Student: The target is CENP-V/GFA domain-containing protein from Agaricaceae, and the binder is a nanobody.
Target sequence: MSTVKPGTCLCKTIRYEVTGDPFHYVLCHCDNCKRAAGSAFMAHSYWKPEQLKITQGEPSIRHYSDNDTQSGNTIIRSFCFICGSSLFVKAAKGDFMIAQPGAIEGHQAWTPKKEVFAESRAAWLRDIAFASNKAKL
Starting nanobody: QVQLQESGGGLVQAGGSLRLSCAASGITVRLDTLAWYRQTPGKQRERIAIISRDGRTKYVDSVKGRFTISRDDAKNTMYLQMNSLIPEDTAVYYCNLEPQDPFIPEDFWGRGTQVTVSS

Co-folded model of the target and the binder:
């Protein structure tokens, strides 16, 4: 929990730091996450407020309020307006932030713990290893 | 507060049937993955059946063909129909709700109901 690692958008205008490891890691297969990521899923690493600090480029961050979610909750999706990188996801409730792990140095060491909306998972994603045995069913 | 309440457990002779129910309050189950687990003394809790929000099911081999998980989202309730029971099915059975909302990271659990299958 003491190691500081950098995170950046593609163009490197936006920079942030994370401290330690994420306290949760989830793959989301919902359609909104796929559209926002431009991918078969969106990876979510979970950070307490004291674990994540924006260090550069905060004025280049834009926010989209996604009110059309399957949960009914409003989701704020943050991205770089210069390069389009999706960076953070936040809800009004709770005091934690979700960051896309692919932007963070050292993310390869983290293993997802679960997936959500698995009924929307692309069929070719058959062999995902998770940190817990829940996914073996 | 989210609460899950199991019912329908008890003592049954081998070959018999039981139907377990799990009623949820404080949360709507409609969007969520629901599961049954069981635990025998000295062993880890095992997930034996899962049902997704769209109704697809999966089972461990030891119960496949004998147990059926179902959900009734209008009643905010899930079920486990257990047929052809054998003494090896004796365990505490727990219902489990896995939220699909990424901002609810923890699962919710019932307190468990004892099922005892006598030979």
Both the structures and the binding effects here are computed, not measured, and they could be wrong.

Student: The first variant is D54H/F103W. What happens when those two go in together?

Tutor: Predicted binding is weaker, so the starting design remains the incumbent, meaning the best so far. Numbering simply runs along each chain. In the incumbent, the binder's Asp54, in CDR2, touches target Glu119. Phe103, in CDR3, fills a largely hydrophobic pocket formed by target Ile75, Val89, Lys90, Ala91, Phe96 and Ile98. The model can't place the variant dependably, so its new contacts can't be read. Trp is bulkier than Phe and may fit that pocket less well, but the pair doesn't show which substitution matters.

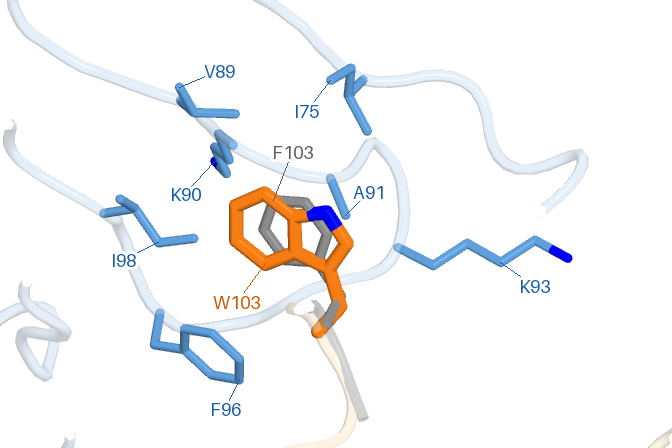
Close-up of F103W near target Ile75, Val89, Lys90, Ala91, Phe96 and Ile98, with the old side chain gray, the new one orange and the target blue. Dashes in these pictures mark polar contacts in a single prediction; a bond that most other predictions lack is treated as absent in the text.

Student: What does R53Y do in CDR2?

Tutor: It is predicted to destabilize the complex, and the incumbent stays unchanged. Arg53 hydrogen-bonds to target Gln70, lies against Phe117 and forms a salt bridge with Glu119. Tyr could still offer an aromatic ring and a hydroxyl, but it carries no positive charge to pair with Glu119, which is a likely reason for the drop. The placement of this variant is uncertain too, so no replacement contacts can be claimed.

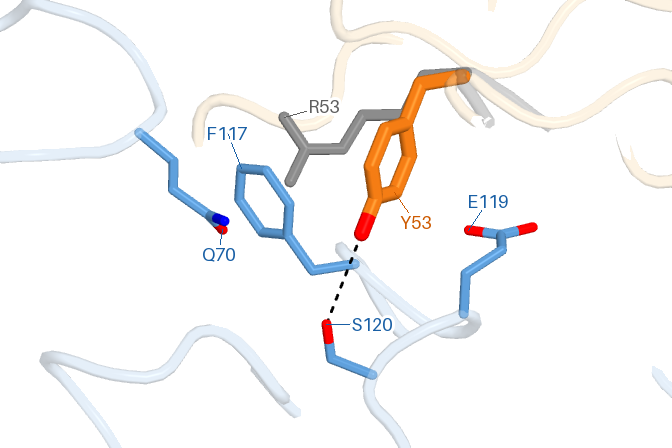
Close-up of R53Y with target Gln70, Phe117 and Glu119.

Student: Next is P102I, in CDR3. How does it fare?

Tutor: The modelled interface improves, and P102I joins the incumbent. Pro102 offers only a hydrogen bond from its backbone to target Tyr46. Ile102 keeps that bond and adds side-chain contact with Cys28, His44 and Ile98. The extra hydrophobic surface probably helps. Elsewhere, the binder's Arg56 loses its contact with Glu119, evidently a tolerable cost in the model.

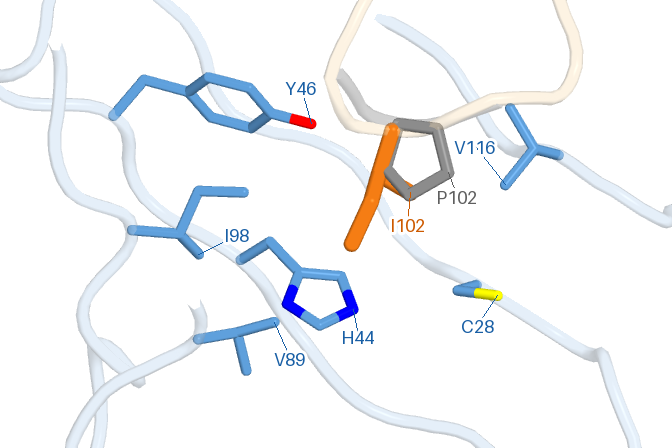
Close-up of P102I with target Cys28, His44, Tyr46 and Ile98.

Student: Now I50V/P105V, one substitution in CDR2 and one in CDR3?

Tutor: This variant is superior by the score, and both substitutions are carried forward. Val50 still rests against target Leu137, as Ile50 did. At 105, Pro touches His24 and hydrogen-bonds to it through its backbone. Val gives up that bond but reaches Tyr46 and Phe96 as well as His24. The wider hydrophobic contact at 105 may explain the gain, though the two changes were never separated.

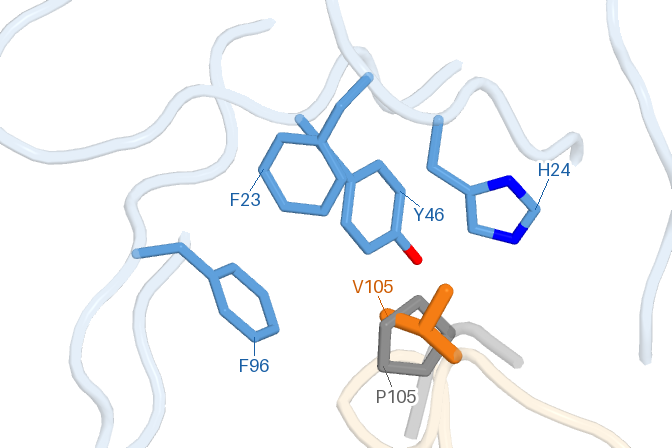
Close-up of P105V with target His24, Tyr46 and Phe96.

Student: What about D101S/F103W, both in CDR3?

Tutor: Predicted affinity is much lower, and the incumbent stands. Asp101 touches target Ser71 and hydrogen-bonds to Asn73; Ser101 loses both and has only a marginal contact with Val116. Trp103, by contrast, reaches the same pocket residues as Phe103. Losing the polar contacts at 101 is therefore one plausible cause, but strain from the larger Trp can't be excluded.

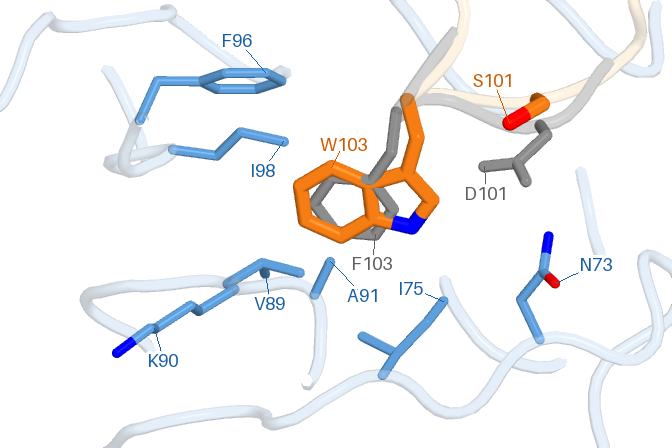
Close-up of D101S and F103W with target Asn73, Ile75, Val89, Lys90, Ala91, Phe96 and Ile98.

Student: E98D keeps the negative charge in CDR3. Does the model treat the two acids as equivalent?

Tutor: No, the variant is inferior by the score and isn't adopted. Glu98 forms a salt bridge with target Lys134, whereas Asp98 pairs with Lys114 instead. Asp has the same charge on a shorter side chain, so length probably matters here: a salt bridge survives, but with a different partner.

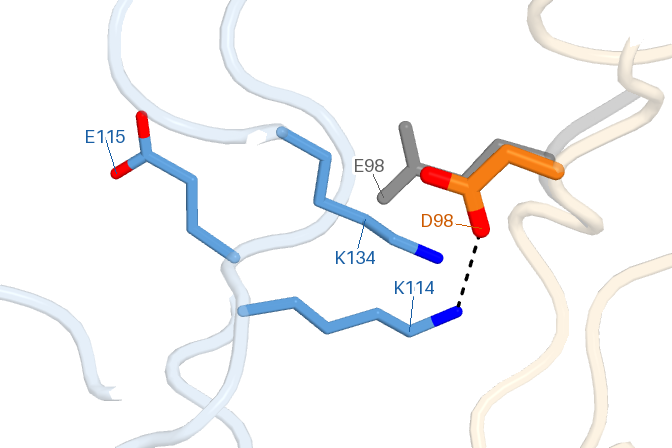
Close-up of E98D with target Lys114, Glu115 and Lys134.

Student: Then Q100L/I102Q, which swaps polar for hydrophobic at one position and the reverse at the other?

Tutor: The modelled interface deteriorates sharply, so both are left out. Gln100 touches target Val116 and Phe117, and its side chain hydrogen-bonds to the backbone of Phe117. Leu100 keeps only the contact with Phe117. Gln102 gains a hydrogen bond to His44 and retains the backbone bond to Tyr46, but loses Ile98. The polarity seems mismatched at both positions, and the pair can't say which one costs more.

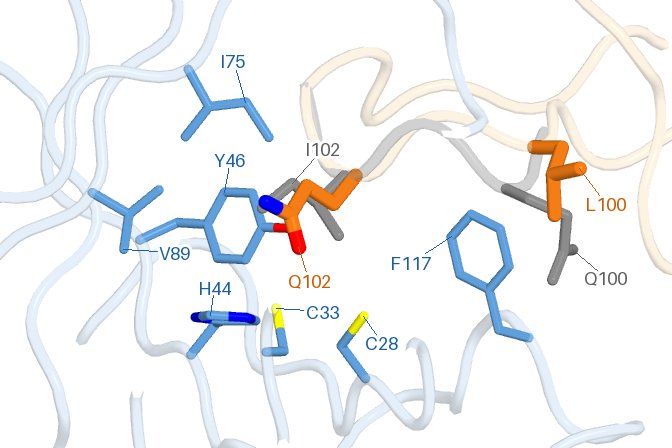
Close-up of Q100L and I102Q with target His44, Tyr46 and Phe117.

Student: How about R53L/F103Y?

Tutor: Predicted binding is weaker, and the incumbent keeps Arg53 and Phe103. Leu53 still touches target Phe117 and Glu119, but the salt bridge and the hydrogen bond to Gln70 are gone. Tyr103 holds every pocket contact and even adds side-chain hydrogen bonds to the backbone of Lys90 and Ala91. The loss of Arg's charge offers a reasonable explanation, although Tyr's extra hydroxyl could also carry a cost.

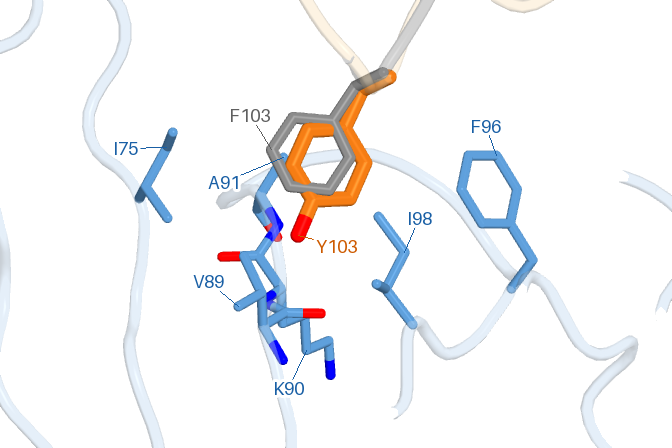
Close-up of F103Y with target Ile75, Val89, Lys90, Ala91, Phe96 and Ile98.

Student: D32N/T33V is in CDR1. Do these residues even meet the target?

Tutor: Not steadily, before or after, yet the variant is predicted to stabilize the complex, and both substitutions enter the incumbent. The binder's Lys58 gains contact with target Leu137, while Leu31 loses Ser71, Arg56 loses Glu119 and Asp107 loses its salt bridge with Lys114. That mixed picture doesn't explain the improvement, and neither substitution can be credited alone.

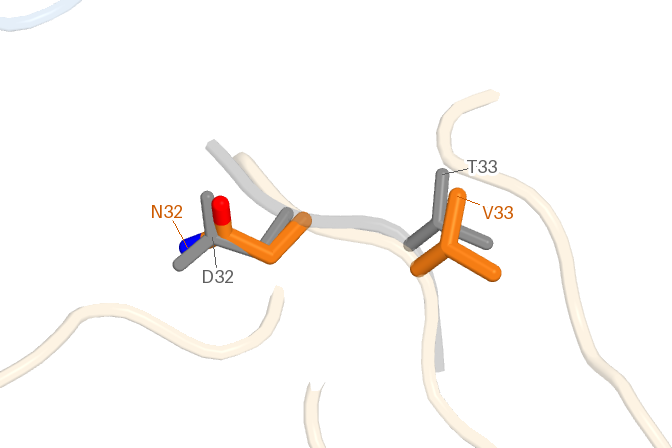
Close-up of D32N and T33V, with no target residue near enough to be drawn.

Student: What follows from K58L/P99Q?

Tutor: Predicted affinity is lower, and neither is kept. Leu58, in CDR2, touches target Leu137 just as Lys58 does. Gln99, in CDR3, preserves the backbone hydrogen bond to Lys114. The binder's Asp107 switches its salt bridge from Lys134 to Lys114. With the direct contacts so well preserved, the model gives no clear reason for the decline.

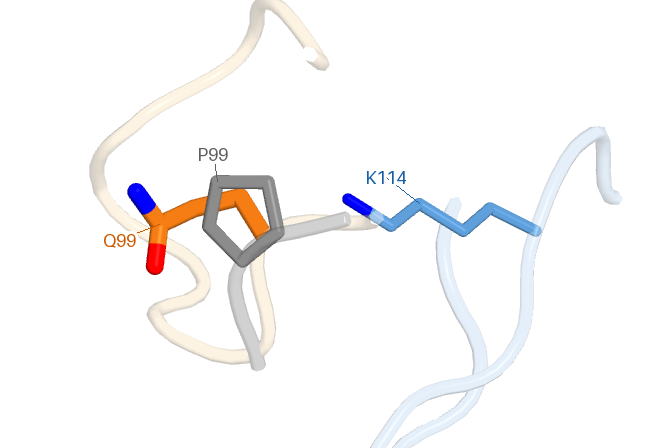
Close-up of P99Q with target Lys114.

Student: And Q100N/I102L, two fairly conservative changes?

Tutor: The variant scores as inferior, so Gln100 and Ile102 remain. Asn100 keeps the hydrogen bond to the backbone of target Phe117 and gains one to Glu119, but no longer touches Val116. Leu102 contacts Val26 and His44 rather than His44 and Ile98, with its backbone bond to Tyr46 intact. Elsewhere, Arg53 loses Phe117 and Pro99 loses its backbone bond to Lys114. The differences in side-chain size and shape may be enough to disturb the fit, but the blame can't be divided.

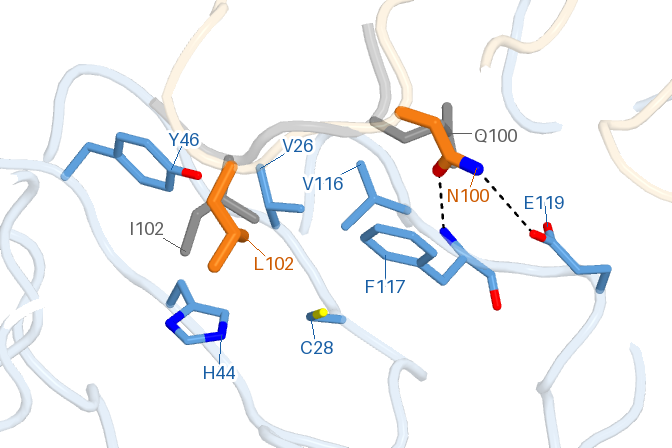
Close-up of Q100N and I102L with target Val26, His44, Tyr46, Val116, Phe117 and Glu119.

Student: Does L34M/S52G change anything, with one substitution in CDR1 and one in CDR2?

Tutor: Yes, predicted binding is stronger, and the incumbent takes on both. Neither position has a steady target contact before or after, and no contact elsewhere is seen to change. Any benefit would have to be indirect, and the contacts don't reveal it.

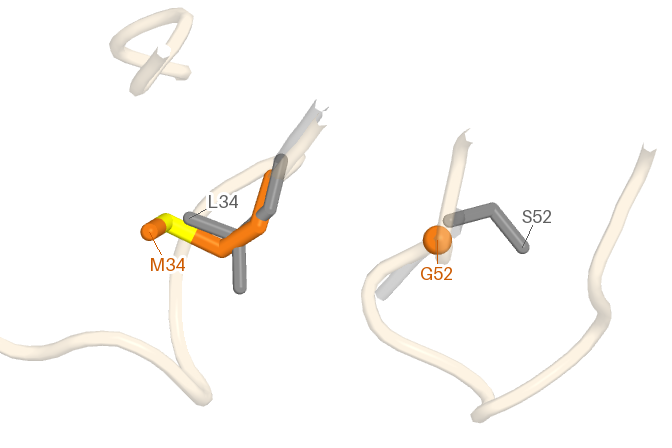
Close-up of L34M and S52G, with no target residue near enough to be drawn.

Student: I102H tests position 102 by itself. What does His do there?

Tutor: It is predicted to destabilize the complex strongly, and Ile102 stays. His102 touches target Cys33, His44 and Ile75, hydrogen-bonds to His44 and keeps the backbone bond to Tyr46, but loses Ile98. Nearby, Pro99 loses its backbone bond to Lys114 and Asp101 its contact with Ser71. A polar ring is probably a poor substitute for Ile's hydrophobic side chain, even with a new hydrogen bond.

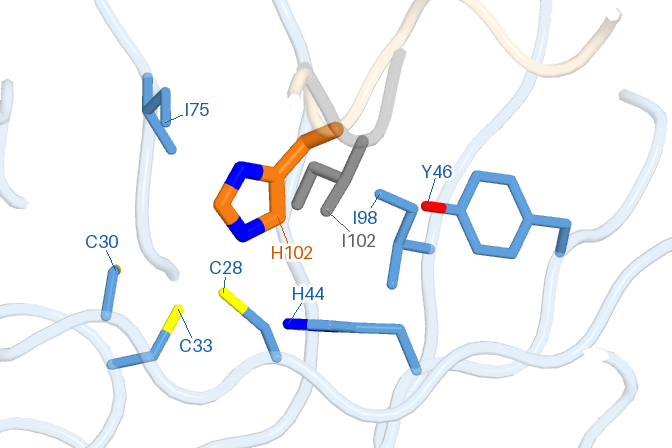
Close-up of I102H with target Cys33, His44, Tyr46 and Ile75.

Student: What about Q100D/F103I?

Tutor: The modelled interface deteriorates badly, and the incumbent is unchanged. Asp100 still touches target Val116 and hydrogen-bonds to the backbone of Phe117, but its negative charge lies close to Glu119. Ile103 retains Ile75 and Ala91 and meets Asn73, losing Val89, Lys90, Phe96 and Ile98. The whole pose shifts as well. Ile's smaller, non-aromatic side chain probably fills the pocket less fully, though the new charge at 100 may be just as harmful.

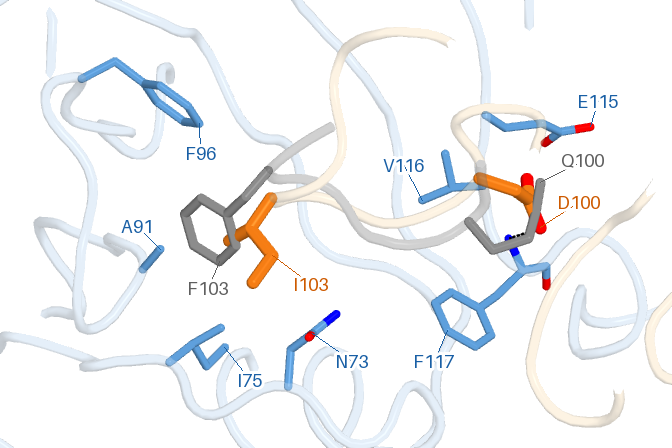
Close-up of Q100D and F103I with target Asn73, Ile75, Ala91, Val116 and Phe117.

Student: Next, R53S/D107K?

Tutor: Predicted affinity falls steeply, so neither is accepted. Ser53 hydrogen-bonds to target Glu119 but loses Gln70, Phe117 and the salt bridge. At 107, in CDR3, Asp pairs with Lys134, while Lys has no steady contact. Both substitutions remove a pairing of opposite charges, which likely hurts, but their shares are unknown.

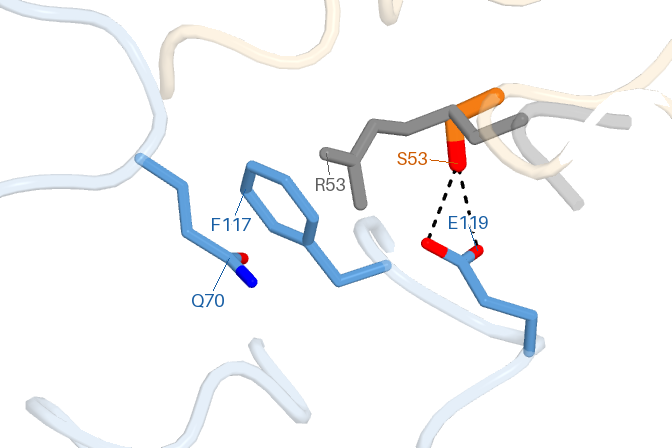
Close-up of R53S with target Gln70, Phe117 and Glu119.

Student: And R53Q/D107E, which keeps the acid at 107?

Tutor: Predicted binding is weaker here too, and the incumbent holds. Gln53 keeps only its contact with target Phe117. Glu107 has the same charge as Asp107 but a longer side chain, and it makes no steady contact with Lys134. Again, lost charge pairing is the likely reason, with the two effects still entangled.

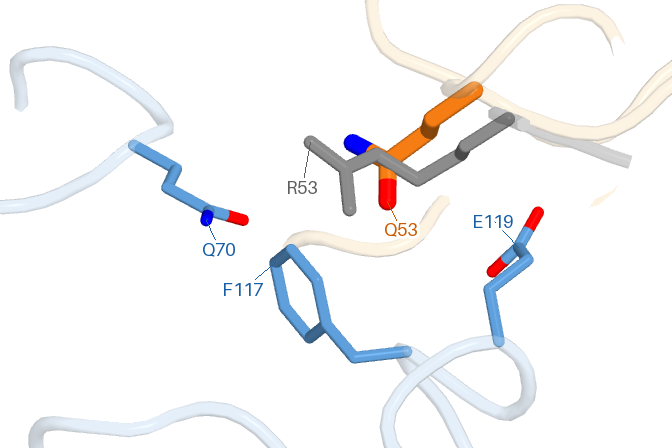
Close-up of R53Q with target Gln70, Phe117 and Glu119.

Student: So which design finishes as the overall best?

Tutor: The incumbent carrying D32N, T33V, L34M, I50V, S52G, P102I and P105V. It is predicted to bind far better than the start.
Final nanobody: QVQLQESGGGLVQAGGSLRLSCAASGITVRLNVMAWYRQTPGKQRERIAVIGRDGRTKYVDSVKGRFTISRDDAKNTMYLQMNSLIPEDTAVYYCNLEPQDIFIVEDFWGRGTQVTVSS

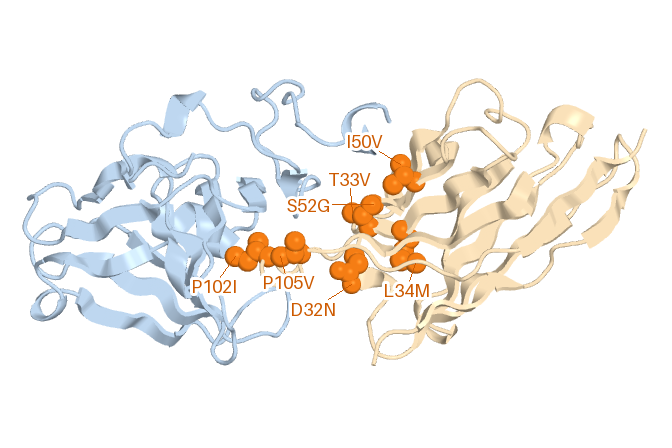
The whole final complex, with the target pale blue, the binder pale orange and the side chains that differ from the start shown as orange spheres.

Student: What does this target want from a binder?

Tutor: The predictions favor a CDR3 that supplies most of the interface. At 103, keep Phe for the pocket around target Ile75, Phe96 and Ile98; Trp, Tyr and Ile all appear in weaker variants, though always alongside another change. At 102, favor Ile near His44 and Ile98. His is much worse on its own, and Gln and Leu also fall short in pairs. Val at 105 looks suitable beside His24, Tyr46 and Phe96, although it arrived with I50V.

Charge matters around that core. Favor Arg at 53 to pair with Glu119: Tyr alone is worse, and Leu, Ser and Gln do no better in combination. Favor Glu at 98 for Lys134, since the shorter Asp is worse alone. Asp at 107 can also pair with Lys134, but the evidence against Glu and Lys there is tied to changes at 53.

Keep Gln at 100 for Val116 and the backbone of Phe117, and Asp at 101 for Ser71 and Asn73, with the caution that both were tested only in pairs. Avoid polar side chains at 102, and be wary of placing negative charge near Glu119. Finally, don't dismiss positions away from the target: the paired changes at 32/33 and 34/52 are predicted to help, for reasons the contacts leave open.